Q: The target is the ribosome maturation factor RimP N-terminal domain-containing protein.

Target sequence: MRHEIKKIAKITDELTTFFLEYNAKIVEIKLEETGENKIISVLAKQIDNVDEVIKEIKEHLSYERAIEMEEYYWELTGESECHDGLSLVGVMVDEASLDYSIEDSFVYVELIRKHEVQRKKK

Starting minibinder: MKVKLTEEQAEKVKEKGPMDKDPELYKEDGTWYLVSDNHVNIKSKTNTQAILLKDGSRIAAEVVKE

Predicted starting complex, target first:
């Protein structure tokens, strides 16, 4: 059974929770599929303490994605109502970049999750 | 951070404007570059950076290493 839709939803849940905890007044989410890429874009506006937000994002999204680790962590946490923070997001995505402004109080996060094709048996 | 842009990406940046207030956009030796301290590449296997434009669209530009 595939959990891809729930994994994408979980990523958006964690980011939204994170930004709302930092009192973002506006959170915009865009989900795009281009070829084999899922592009998850979150733009948070009217944030207090953008510099702290950036620091947290850099720390927690720096983990390398590993498919075996992702599936293992999903089995441990995926149906849970618990919020596991940005570290779970980090292991679920291949690429992460930021575009932000302290002066304009916004943070834009773009995540790319590539579709992994199941290999046939040996 | 410094990225290089294709001709198409450079035209989008000039037309729509980056959300970042004071990026430096210039052309050198036939290649367009964009520089901003507000771009952070956390991780990427393709060495690309997302840049948000004022109309809400985005581009993904190649990061220039030294």
């Amino acid at each position: 059974m595939r959990h891809e839709i729930k994994k994408i939803a979980k990523i958006t849940d964690e980011l939204t929770t994170f930004f709302l905890e930092y009192n973002a007044k506006i959170v915009e989410i865009k989900l795009e599929e281009t070829g084999e890429n899922k592009i998850i874009s979150v733009l948070a506006k009217q944030i207090d303490n953008v510099d702290e937000v950036i620091k947290e994002i850099k720390e927690h999204l720096s983990y390398e994605r590993a498919i075996e680790m992702e599936e293992y962590y999903w089995e441990l946490t995926g149906e849970s109502e618990c919020h596991d923070g940005l570290s779970l997001v980090g292991v679920m995505v291949d690429e992460a970049s930021l575009d932000y402004s302290i002066e304009d109080s916004f943070v834009y996060v773009e995540l790319i999750r590539k579709h992994e094709v199941q290999r046939k048996k040996k | 951070m410094k990225v290089k842009l294709t001709e198409e990406q450079a035209e989008k940046v000039k037309e729509k404007g980056p959300m970042d207030k004071d990026p430096e956009l210039y052309k050198e030796d036939g290649t367009w570059y964009l520089v901003s301290d507000n771009h952070v590449n956390i991780k990427s296997k393709t060495n690309t950076q997302a840049i948000l434009l004022k109309d809400g669209s985005r581009i993904a530009a190649e990061v220039v290493k030294e």

A: Every structure and outcome here is a computed prediction, with no binding measurement behind it.

Q: What happens in the first trial, binder Gln49 to Glu?

A: It is expected to hurt badly. Gln49, on a binder strand, hydrogen-bonds to the backbone of target Leu98, and with Glu no reliable bound arrangement emerges. The likely cause is that a charged carboxylate cannot donate a hydrogen bond as the amide can. The starting design remains the reference, the best so far and the basis for the next swap.

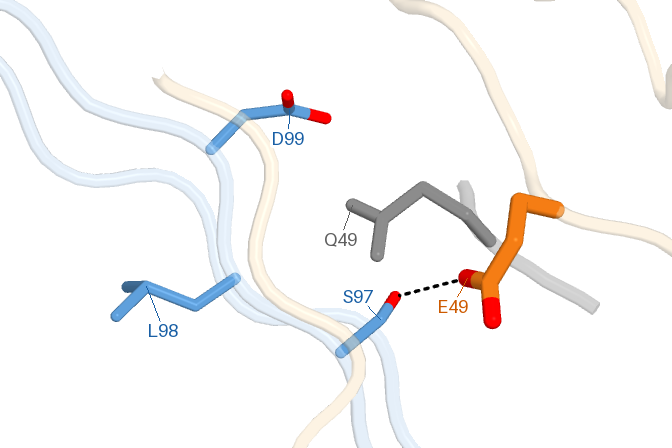
Binder Gln49 to Glu beside target Ser97, Leu98 and Asp99, with the old side chain gray, the new one orange and target residues blue. In every panel, a dashed line is a polar contact in that particular model; the text counts only contacts that most of the models share.

Q: And Gln49 to Asn?

A: This too is expected to hurt badly, so Gln stays. Again the binder cannot be placed with confidence. Asn keeps the amide but is a carbon shorter, suggesting that the bond to target Leu98 needs reach as well as a donor.

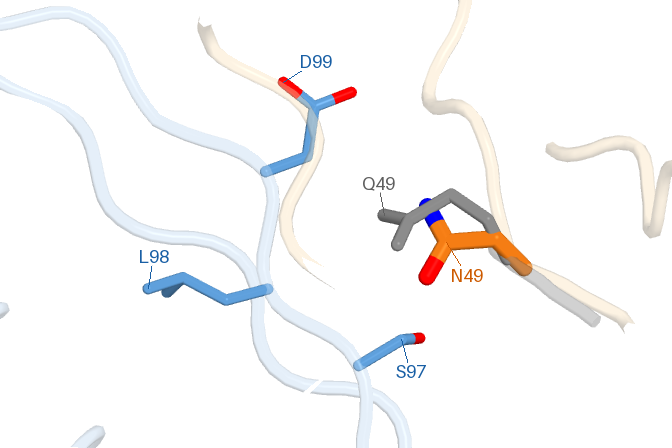
Binder Gln49 to Asn, with target Ser97, Leu98 and Asp99.

Q: What about Asp20 to Asn?

A: That swap is expected to help, and it enters the reference. In its binder loop, Asp20 only grazes target Asp99, whereas Asn hydrogen-bonds to that residue and to the backbone of target Tyr100. Trading a negative charge for a similarly sized donor plausibly suits the acidic neighbor.

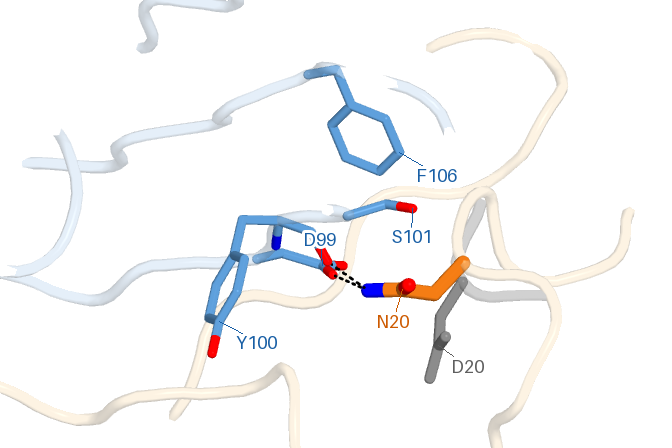
Binder Asp20 to Asn, with target Asp99, Tyr100 and Phe106.

Q: How does Arg58 to Val fare?

A: It is expected to make little difference, and the reference keeps Arg. This strand residue lies against target Glu110 and forms a salt bridge with it, while Val touches target Tyr108 instead. Binder Asn38 gains a hydrogen bond to the backbone of target Tyr100, and binder Val40 loses contact with that tyrosine. The salt bridge seems dispensable, or the new contacts offset its loss.

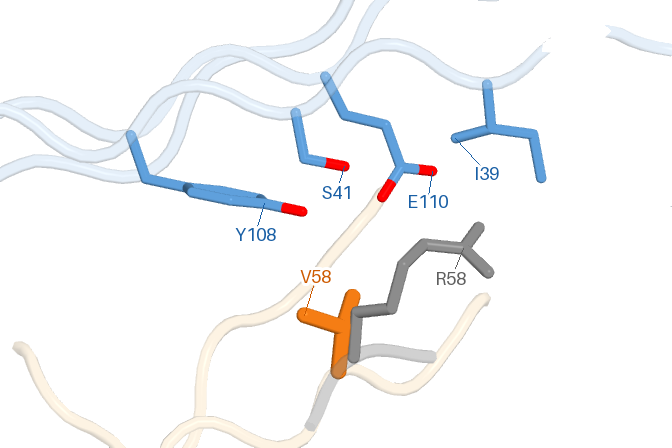
Binder Arg58 to Val, with target Ile39, Tyr108 and Glu110.

Q: What does His39 to Ile do?

A: It is expected to help and is carried forward. Both side chains rest against target Asp99. Elsewhere, binder Asn20 gains contact with target Phe106 and binder Leu52 with target Asp99, while binder Val40 loses target Tyr100. Position 39 lies in a strand that pairs with the target's backbone, so Ile, whose beta-branched shape favors strands, may steady that pairing.

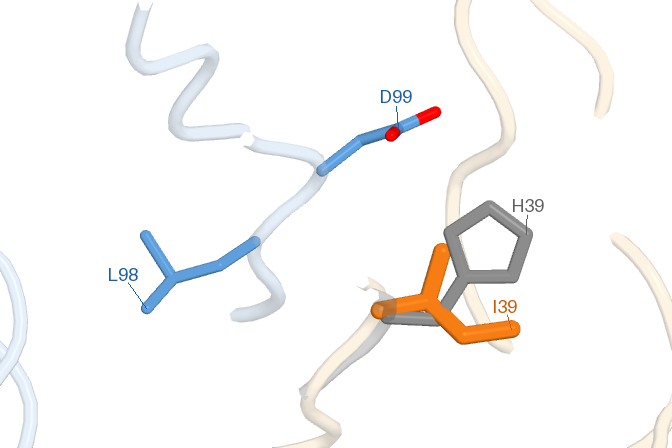
Binder His39 to Ile, with target Leu98 and Asp99.

Q: And Arg58 to His?

A: No real change is expected, so Arg stays. Arg touches target Ile39 and Glu110 and pairs with the latter's charge. His instead hydrogen-bonds to target Tyr108 and Glu110 and leans on the tyrosine, apparently an even trade.

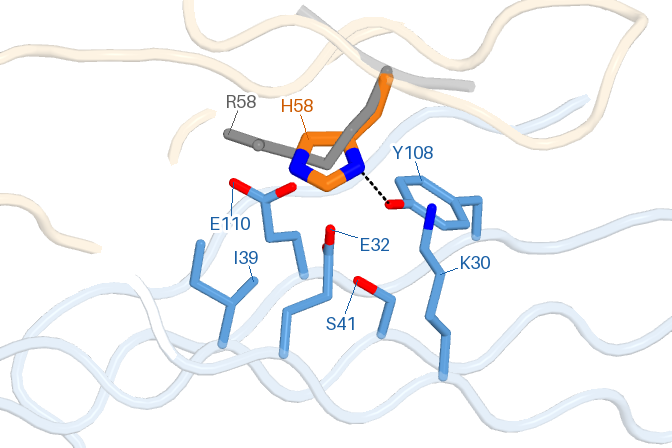
Binder Arg58 to His, with target Ile39, Tyr108 and Glu110.

Q: What comes of Val40 to Ala?

A: The swap is expected to be neutral and is not kept. Ala gives up Val's contact with target Lys58, but still touches target Leu98 and holds the hydrogen bond between their backbones. That suggests strand pairing matters more here than side-chain bulk.

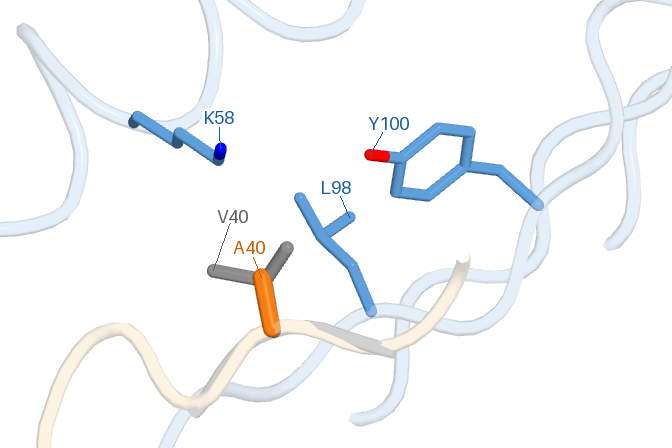
Binder Val40 to Ala, with target Lys58, Leu98 and Tyr100.

Q: How about Lys21 to Met?

A: This one is expected to hurt, leaving the reference unchanged. Lys21 reaches from a binder loop to form a salt bridge with target Asp104, which Met merely brushes. Binder Asn20 also loses contact with target Phe106. Met is similarly long and flexible, so the missing positive charge is the likely cause.

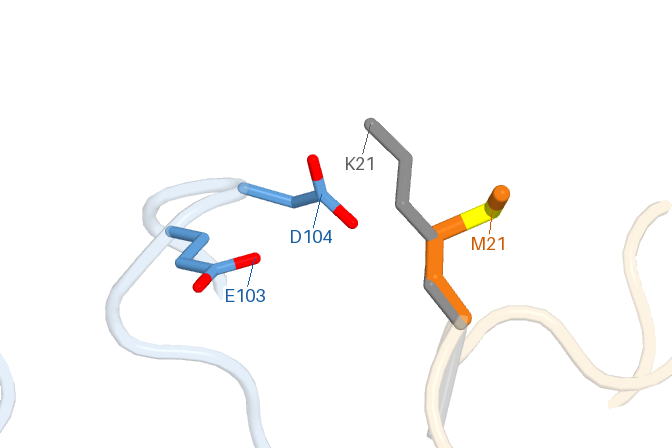
Binder Lys21 to Met, with target Glu103 and Asp104.

Q: What happens with Ala60 to Arg?

A: It is expected to help, and Arg60 joins the reference. Ala makes no lasting target contact from this strand position. Arg forms salt bridges with target Glu95 and Glu110 and lies against target Ile112, so a long, positive side chain seems well matched to this acidic patch.

Nearby contacts shift too. The backbones of binder Lys45 and Thr46 gain hydrogen bonds to target Glu95, while binder Ser44 loses its packing against that glutamate and binder Thr48 its hydrogen bond to it. Binder Lys43 gains packing with target Ala96, and binder Leu52 loses it with target Asp99.

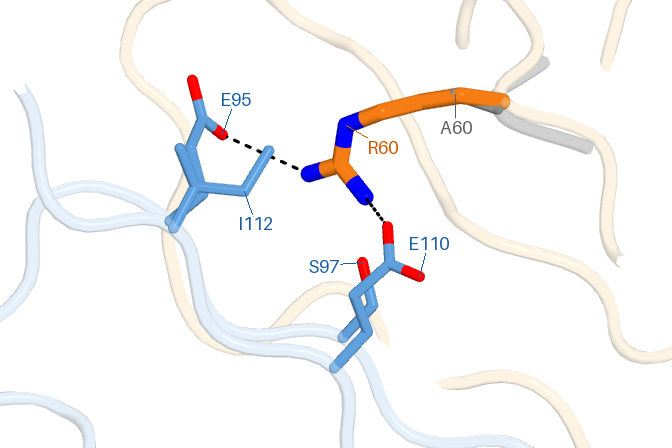
Binder Ala60 to Arg, with target Glu95, Glu110 and Ile112.

Q: What happens with Ala50 to Leu?

A: Leu is expected to hurt greatly, so Ala stays. Ala50, on a binder strand, touches target Glu110, and its backbone hydrogen-bonds to target Ser97. Leu reaches target Tyr108 as well as Glu110 but loses that bond. Binder Asn20, Ile39 and Lys45 lose packing with target Phe106, Asp99 and Asp94 respectively, and binder Arg58 comes near the like charge of target Lys30. Although binder Asn38 gains a hydrogen bond to target Tyr100, the added bulk probably pushes a close-fitting interface out of position.

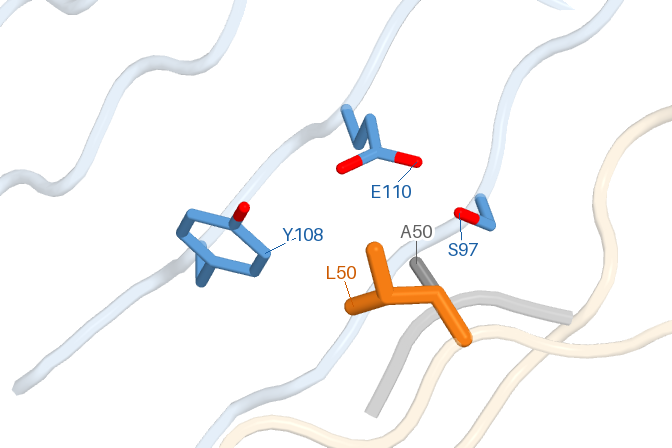
Binder Ala50 to Leu, with target Ser97, Tyr108 and Glu110.

Q: And Asp37 to Gln?

A: It is expected neither to help nor to hurt, and the reference stands. Either residue only skims target Tyr100 from this binder loop, so there is probably little to gain or lose.

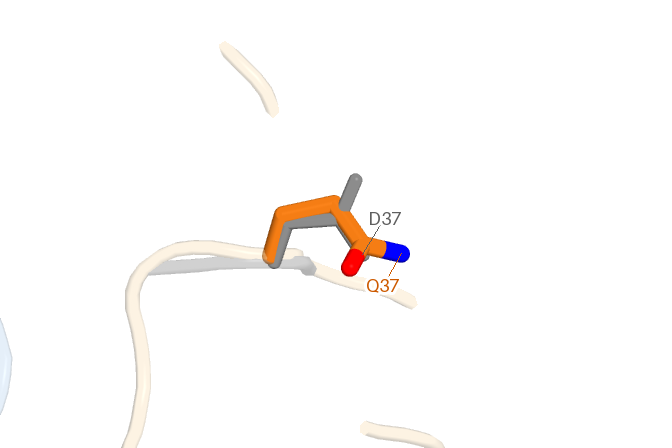
Binder Asp37 to Gln, with no target residue near enough to be drawn.

Q: What does Ile51 to Leu do?

A: The expected effect is negligible, so Ile remains. Both hydrophobic side chains make only glancing contact with target Asp99, suggesting that this strand position contributes little directly.

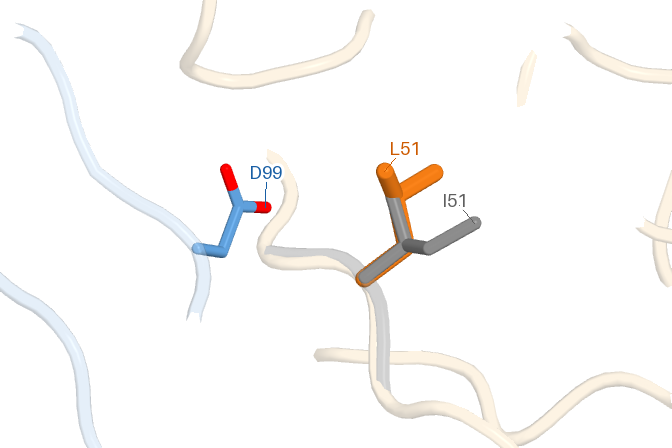
Binder Ile51 to Leu, with target Asp99.

Q: How does Arg58 to Phe fare?

A: It is expected to be about neutral and is not adopted. Phe loses the salt bridge to target Glu110 but lies against that residue and target Ile39. With Val, His and Phe all roughly matching Arg, this position appears not to need a positive charge.

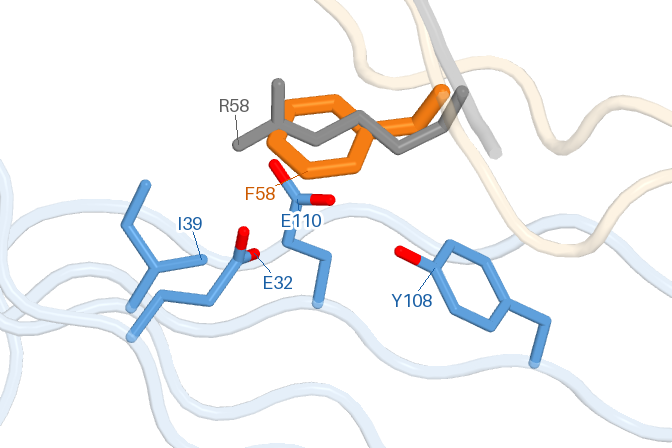
Binder Arg58 to Phe, with target Ile39, Tyr108 and Glu110.

Q: What about Leu52 to Tyr?

A: That is expected to hurt severely, and the reference keeps Leu. From its strand, Leu52 nestles against target Leu43 and Tyr108, with a hydrogen bond from its backbone to target Asp99. Tyr retains only the Tyr108 contact. Binder Asn20 also loses target Phe106, and binder Lys45 loses its packing and salt bridge with target Asp94. New contacts from binder Asn38, Ile42 and Ser44 do not make up for this. The larger, rigid ring with its polar tip probably cannot fit where Leu does.

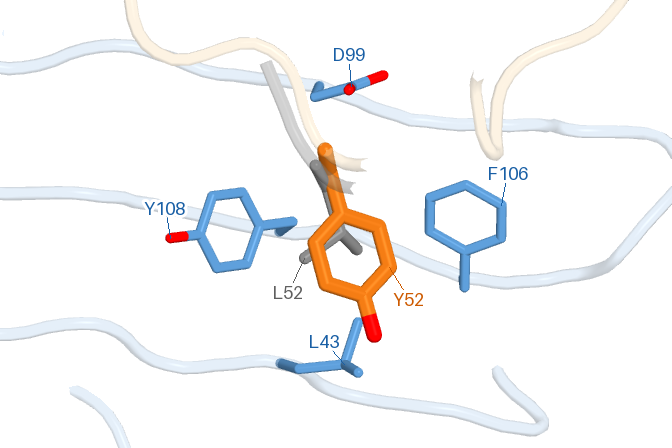
Binder Leu52 to Tyr, with target Leu43, Asp99, Phe106 and Tyr108.

Q: What comes of Lys43 to Asp?

A: The swap is expected to hurt and is dropped. Lys43, on the binder's pairing strand, hydrogen-bonds to the backbones of target Tyr63, Gly90 and Val93. It also lies along target Val93, Glu95 and Ala96, bonding backbone to backbone with Ala96. Asp makes only faint contacts, and binder Lys45 loses its packing and salt bridge with target Asp94. A short acid presumably cannot replace a long donor among backbone carbonyls and acidic side chains.

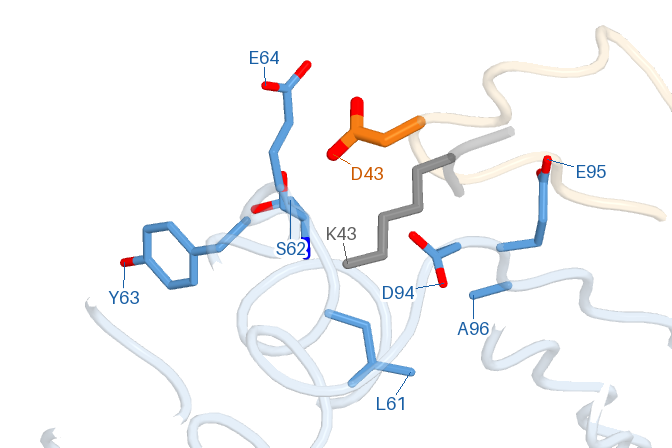
Binder Lys43 to Asp, with target Tyr63, Asp94, Glu95 and Ala96.

Q: And binder Ile39 to Asn?

A: Asn is expected to hurt, so Ile stays. It replaces packing against target Asp99 with a hydrogen bond, and binder Lys21 gains packing with target Asp104. These contacts do not explain the decline. Ile's advantage over both His and Asn may instead reflect its stronger preference for strands.

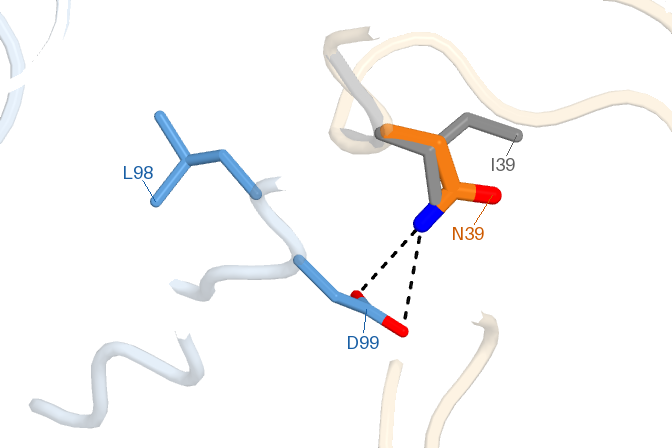
Binder Ile39 to Asn, with target Leu98 and Asp99.

Q: Which design comes out best overall?

A: The one carrying Asp20 to Asn, His39 to Ile and Ala60 to Arg. Together these swaps are expected to help greatly relative to the start, and the interface is predicted with confidence.

Final sequence: MKVKLTEEQAEKVKEKGPMNKDPELYKEDGTWYLVSDNIVNIKSKTNTQAILLKDGSRIRAEVVKE

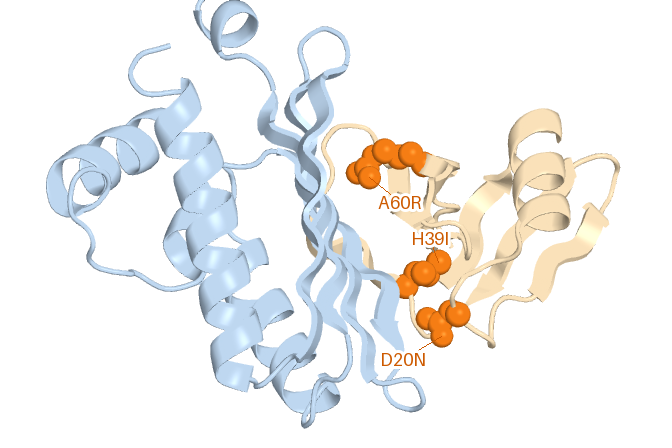
The whole final complex, with the target pale blue, the binder pale orange and side chains that differ from the start as orange spheres.

Q: What does this target want from a binder?

A: The predictions favor backbone pairing of binder Asn38, Val40, Ile42 and Lys43 with the target strand running from Ala96 to Tyr100, supported by a strand-forming residue such as Ile at binder position 39. The most sensitive binder positions tried lie on the next strand, which favors Gln's long amide at 49, a small side chain at 50 and an aliphatic one such as Leu at 52.

Around this core, the predictions favor donors and positive charges: binder Asn20 beside target Asp99, binder Lys21 at target Asp104, binder Lys43 reaching target backbone groups, and binder Arg60 spanning target Glu95 and Glu110. Binder positions 37, 40, 51 and 58 tolerate the swaps tried.

On the binder, they disfavor an acid at 20, 43 or 49, a shorter amide at 49, extra bulk at 50 or 52, loss of the charge at 21, and Asn at 39 despite its added hydrogen bond.